User: What is the target, and where does the binder sit on it?

Advisor: It is a lipocalin family protein from Elizabethkingia anophelis, possibly just one domain. The modelled site is mostly beta strands, with some loops, and mixes acidic, aromatic and aliphatic side chains. Structures and effects on binding here all come from computation, with nothing measured.

User: The binder is a nanobody, and both chains are numbered sequentially.

Target: MTGTWKIVKTEIVSGKDKQKVLETKIPNDCEKKSTFEYTADGKYNILQYDYFNGACNIDEQSSISYTYNSTTKKLTIKYSEAEVYEANVEQLTKNKLQALGEYDGDYDKDGTKDYERIYLER

Starting design: QVQLVESGGGLVQPGGSLRLSCAASGSNLFFLRWGWYRQAPGEQRESVASMRRFGGTEYADSVKGRFTISRDNAKNTVALQMNSLKPEDTAVYYCHARRLRGPTKEDYWGQGTQVTVSS

Predicted complex (target, then binder):
């Protein structure tokens, strides 16, 4: 998992089947410059870009803790003691990372929280 | 989900001041990056000001030196202090919040508050 990753796309998928794609988000040319780094010492380094007034600017830059359990495929990102994000790693190869995490909401209003599927490459 | 409610808009004369406020409610408010946008009738929505989660700010050139974005993390509010207002500042002003959880971005918008700068 360690290394620097770039976003390919994200999807919002139905929470009932984890298959029905409700929305697909493709990064713009500025967002494609963003990097998401997992380090061997357990740091998750975020450098995100997006447009502001037509100029490509840093949108977010941070370093936070993560763990990955390769047996359970559980990725855990600890933003604070109270704010933890968990995702299931669905695919991890030399140059592809696909993860499924909980989306905070019920996008299709079907009574079950939906998921976000994140596609990264390097 | 995050809900945003703006307040503080109104009618003001050129050269006057207004302070807009935006209150956030919902879950996972810790991760928010704040912004103010505006839209005049028939125009595209444009960025006015933004504040990164860790305090960096950006302003549109047309408002630099006149507008100031600020936040109160204890109250989950963001404000836009608007000074030296001009007729071209007339627009609906929208509070924007972006939740950033790694590569995932979620955007939330308020309903808007009208600002009218006129004699």

What does P to V at position 103 in the binder's CDR3 do?

Advisor: Predicted binding is about unchanged, so the starting design remains the running best. P103 rests against the target's F36, I118 and L120, and valine keeps these contacts while also reaching I7. This hydrophobic patch seems to accept either compact nonpolar residue.

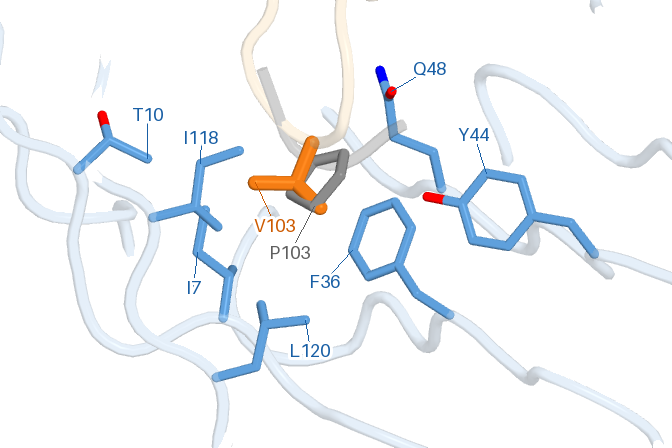
P to V at position 103 near target I7, F36, I118 and L120, with the old side chain gray, the new one orange and target residues blue. Here and below, any dashes link polar atoms that lie close in one sampled model; a bond that most other predictions lack is treated as absent in the text.

User: And next door, G to T at position 102?

Advisor: That mutant scores below the running best. The backbone of G102 hydrogen-bonds to the target's Q48 and Y79, whereas threonine yields no reliable pose. A branched side chain may crowd this spot or resist a bend that glycine makes easily.

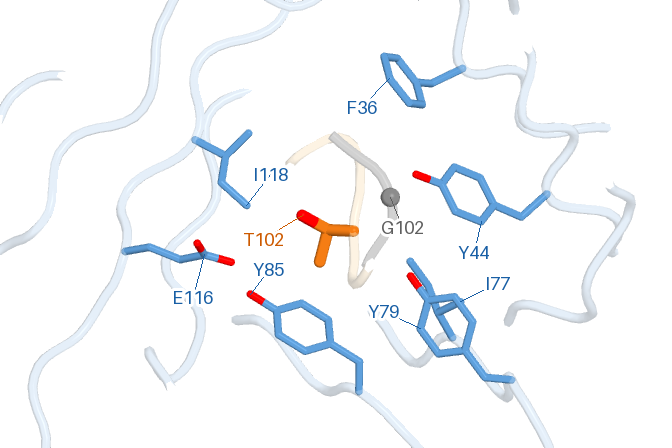
G to T at position 102, with target F36, Y44, Y79 and Y85.

User: What about F to W at position 31, in CDR1?

Advisor: Predicted binding is essentially the same, and phenylalanine stays. Either ring lies against the target's Y79 and E83, so the larger one finds no new partner. Elsewhere, binder F30 loses its contact with Y79.

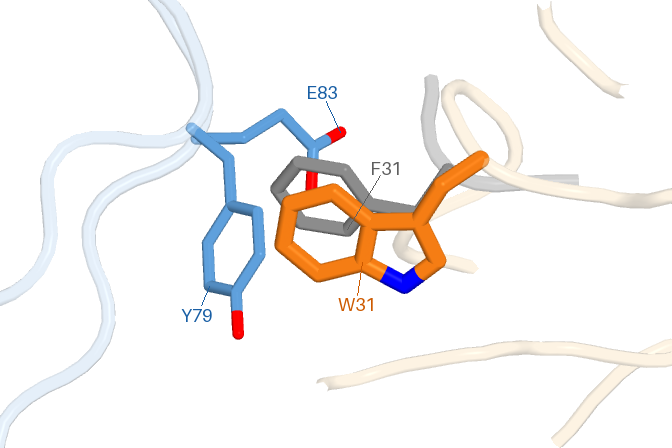
F to W at position 31 beside target Y79 and E83.

User: Suppose a mutant combines S to D at position 50, K to S at position 105 and Y to D at position 108.

Advisor: The combination is computed to be unfavorable, and its pose is uncertain. Beforehand, S50 in CDR2 touches target F52, while in CDR3 K105 forms salt bridges with target E31, D50 and D59, and Y108 grazes target D104. Removing a positive charge and adding negative ones plausibly suits this acidic surface poorly, though no single replacement can be blamed.

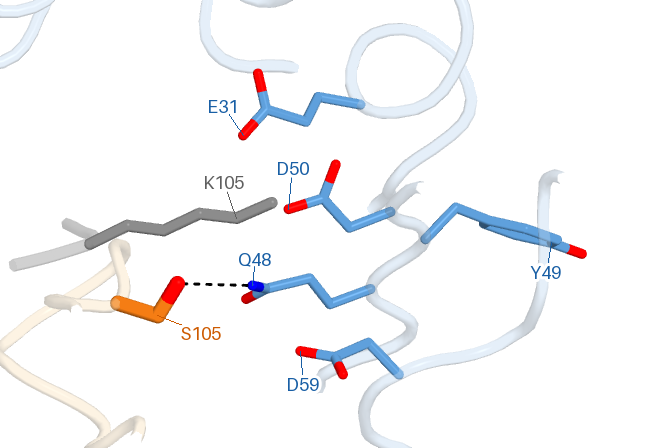
K to S at position 105, with target E31, D50 and D59.

User: How does F to Y at position 30, in CDR1, fare?

Advisor: Predicted binding is improved, and this becomes the running best. F30 lies against the target's Y79, S80 and E83. Tyrosine keeps the Y79 contact, hydrogen-bonds to E60 and S62, and bonds to E83 through its backbone. The added hydroxyl probably lets the ring engage the polar residues around it.

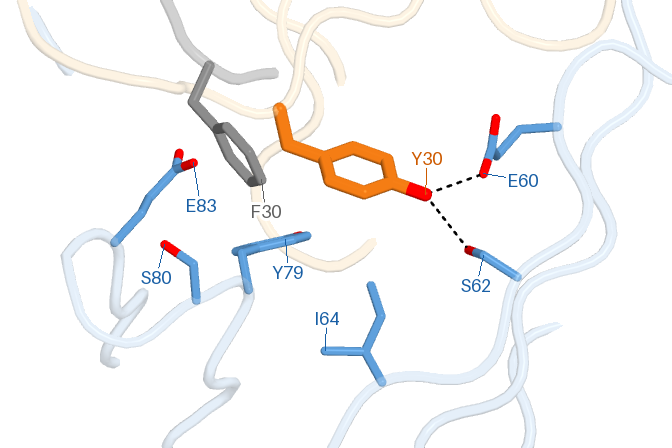
F to Y at position 30 among target E60, S62, Y79, S80 and E83.

User: Back in CDR3, what follows from T to P at position 104?

Advisor: It is expected to hurt badly. T104 hydrogen-bonds to target E116 and also contacts T10 and I118, but the proline mutant has no dependable placement. Proline lacks both a hydroxyl and a backbone NH, and following P103 it may lock the loop into an unsuitable shape.

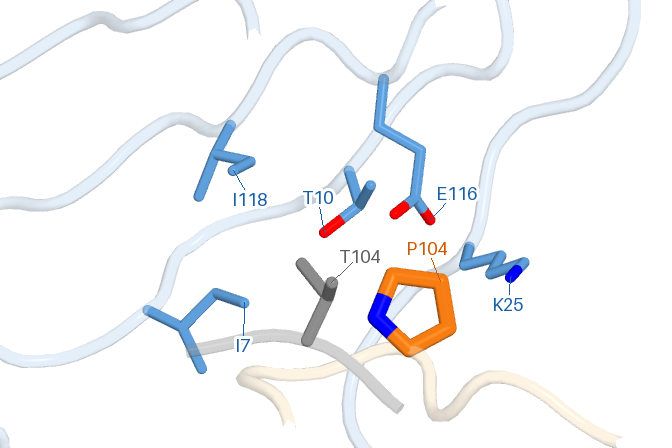
T to P at position 104, laid onto the earlier design's pose, with target T10, E116 and I118.

User: What about Y to L at position 30?

Advisor: Leucine scores below tyrosine. It still meets target Y79, but the hydrogen bonds to E60, S62 and E83 disappear. Nonpolar contact alone seems to be worth less here, as the comparison with phenylalanine also suggests.

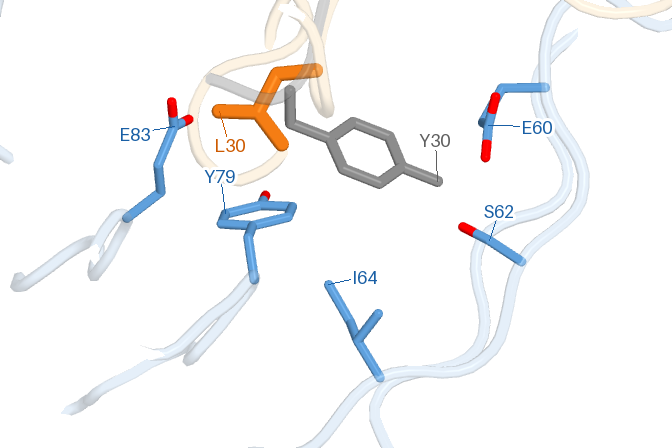
Y to L at position 30, with target E60, S62, Y79 and E83.

User: And Y to H at position 30?

Advisor: Predicted binding is reduced, so Y30 stays. Histidine only brushes target E83, without tyrosine's bonds to E60 and S62 or its contact with Y79. Although polar and aromatic, it is probably too short to span the same partners.

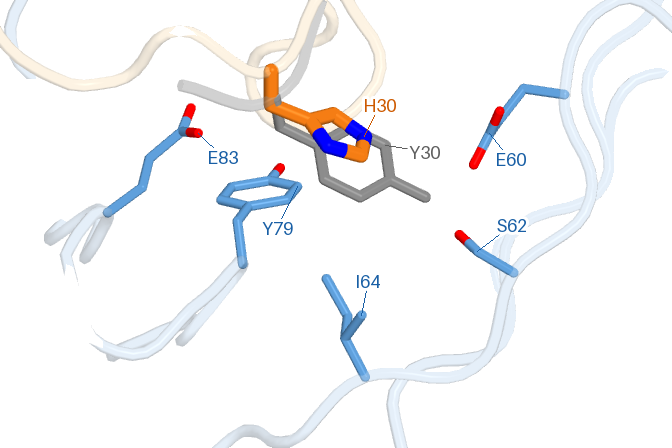
Y to H at position 30, with target E60, S62, Y79 and E83.

User: What happens with R to Y at position 98, in CDR3?

Advisor: This replacement is computed to be unfavorable. R98 makes a salt bridge with target D50, while tyrosine instead leans on D59 and hydrogen-bonds to it. Binder Y30 also loses its bond to target E60. Among these carboxylates, a neutral hydrogen bond appears to be a poor trade for a charge pair.

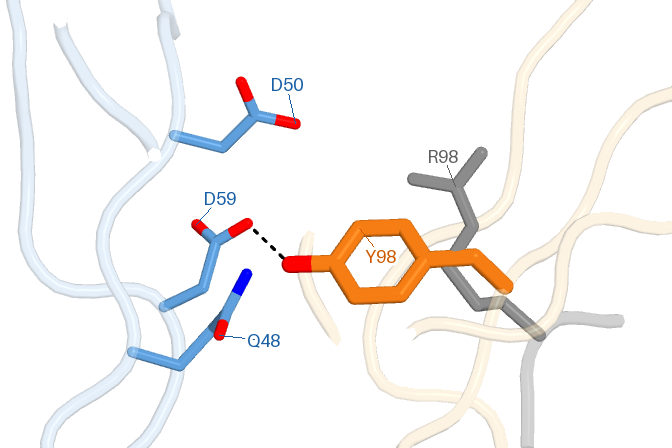
R to Y at position 98 near target Q48, D50 and D59.

User: Take R to K at position 52, K to E at position 105 and E to S at position 106 together.

Advisor: That mutant scores far below the running best, with no trustworthy pose. In the running best, R52 in CDR2 bonds to the backbone of target I58 and pairs with D59, K105 pairs with target E31 and D50, and E106 lies along target Y103 and D104. Reversing the charge at position 105 could well cause repulsion, but its effect cannot be separated from the others.

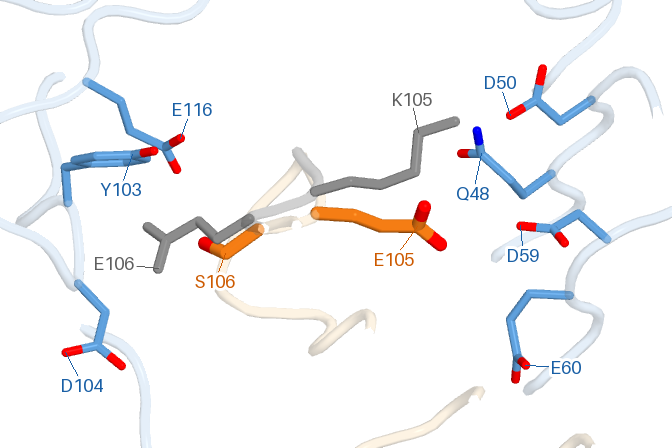
K to E at position 105 and E to S at position 106, with target D50, D59, Y103, D104 and E116.

User: What does T to S at position 104 do?

Advisor: It is expected to help, and serine is carried into the new running best. It keeps the hydrogen bond to target E116 while giving up threonine's contacts with T10 and I118. Binder K105 gains a backbone bond to target K25, and binder E106 gains a bond to the backbone of target G105 and no longer sits close to the like-charged E116. Dropping the methyl group may let the loop settle better.

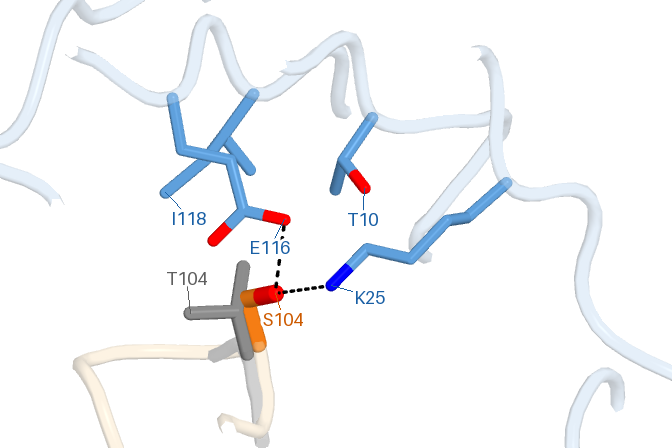
T to S at position 104, with target T10, K25, E116 and I118.

User: Further along CDR3, how about Y to W at position 108?

Advisor: Predicted binding is sharply reduced. By now Y108 rests on target D104 and hydrogen-bonds to it, whereas tryptophan hardly reaches it. Binder V2 also loses its backbone bond to that aspartate. The bulkier ring, lacking a hydroxyl, seems a poor fit beside this target loop.

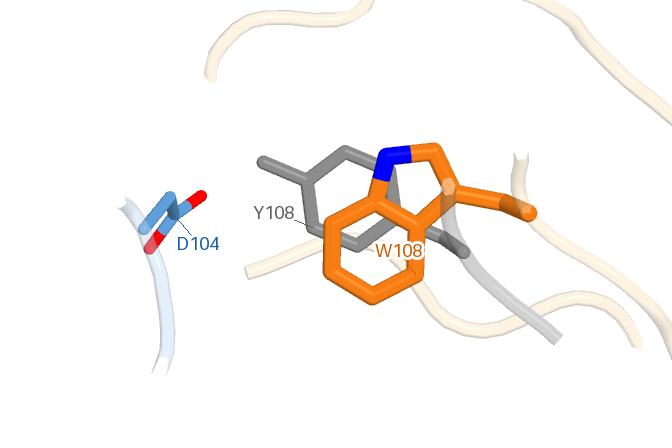
Y to W at position 108 beside target D104.

User: And R to P at position 52, in CDR2?

Advisor: It is computed to be strongly unfavorable. R52 lies on target F52, bonds to the backbone of I58 and forms a salt bridge with D59, and proline retains only a faint touch on D59. Losing arginine's reach and charge is a likely cause, and proline may also distort CDR2.

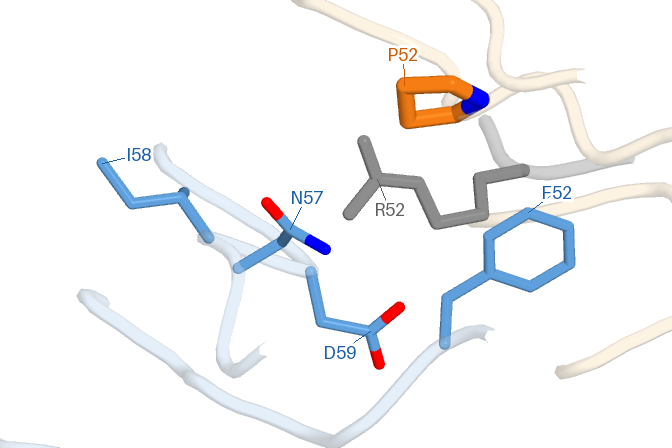
R to P at position 52, with target F52, I58 and D59.

User: What about E to W at position 58, also in CDR2?

Advisor: This mutant scores well below the running best. Both residues contact target F52 and N53, but tryptophan lacks glutamate's hydrogen bond to the N53 backbone. Binder R52 also loses contact with target F52, and binder F54 with target I58. The large ring may disturb its neighbors, though the contacts do not fully explain so large a drop.

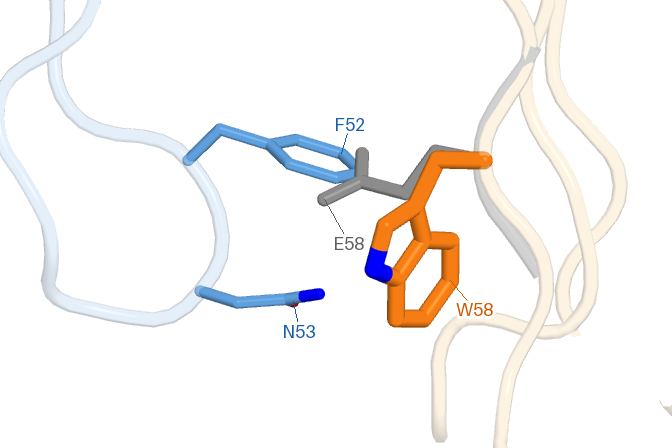
E to W at position 58, with the old binder laid onto the new pose, near target F52 and N53.

User: How does a mutant do with Y to F at position 30, R to N at position 33 and L to N at position 100?

Advisor: Together they are expected to hurt considerably. The pose shifts, and F30 touches target A82 in place of tyrosine's hydrogen-bonding partners. In CDR1, R33 pairs with target D59, which N33 only skims. In CDR3, N100 trades leucine's contact with target Y79 for hydrogen bonds to D59 and E60. Phenylalanine already scores below tyrosine in the earlier comparison, and the lost charge may add to that, but each share is unknown.

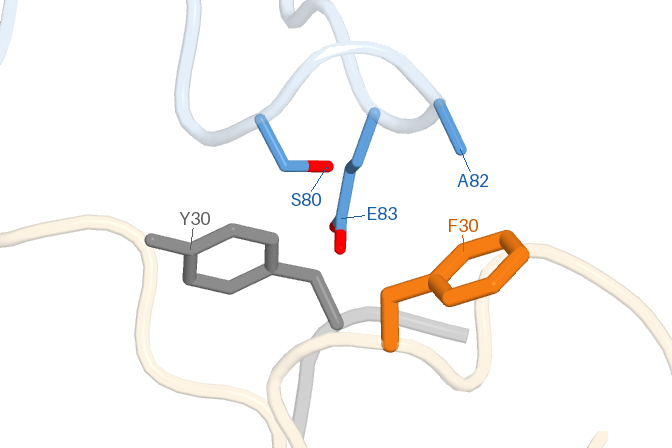
Y to F at position 30, with the old binder laid onto the new pose, near target S80, A82 and E83.

User: And L to V at position 29, S to I at position 50 and E to N at position 58?

Advisor: This combination is computed to be favorable and becomes the running best. In CDR1, V29 makes no lasting target contact, where leucine touches E83. In CDR2, I50 sits against target F52, which serine at this stage only grazes, and N58 keeps its contact with F52 but lets go of N53. The pose shifts, and binder Y30 leaves target E60 for A82. Better nonpolar cover of F52 and less negative charge are plausible reasons, but neither is isolated.

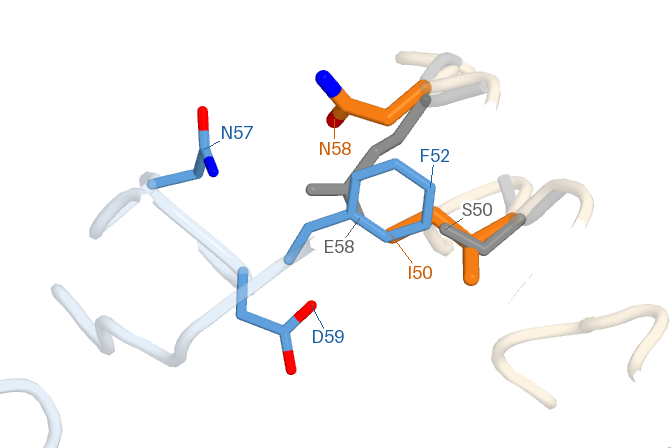
E to N at position 58 and S to I at position 50, with the old binder laid onto the new pose, near target F52, N57 and D59.

User: Which design is best overall?

Advisor: That latest mutant, which carries V29, Y30, I50, N58 and S104. It scores far above the starting design, and its interface is predicted with confidence.

Final design: QVQLVESGGGLVQPGGSLRLSCAASGSNVYFLRWGWYRQAPGEQRESVAIMRRFGGTNYADSVKGRFTISRDNAKNTVALQMNSLKPEDTAVYYCHARRLRGPSKEDYWGQGTQVTVSS

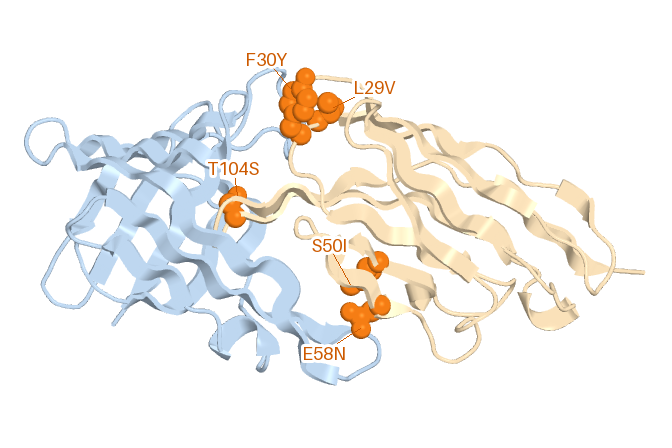
The final complex, with the target pale blue, the binder pale orange and side chains that differ from the start as orange spheres.

User: So what does this target want from a binder?

Advisor: The predictions favor positive charge facing its acidic strands, with binder R33 and R52 at target D59, R98 at target D50, and K105 at target E31 and D50. Single replacements support this for R52 and R98, while R33 and K105 change only in combinations.

In CDR3 they favor glycine at position 102, proline or valine at 103 against the hydrophobic patch, serine at 104 for target E116, and tyrosine at 108 for target D104. In CDR1, tyrosine is preferred at 30, although its partners vary with the pose, and either phenylalanine or tryptophan serves at 31. Isoleucine at 50 and asparagine at 58 appear to suit target F52, with support only as part of a group.

They disfavor proline at 52 or 104, tryptophan at 58 or 108, threonine at 102, and combinations that remove positive charge from this acidic site.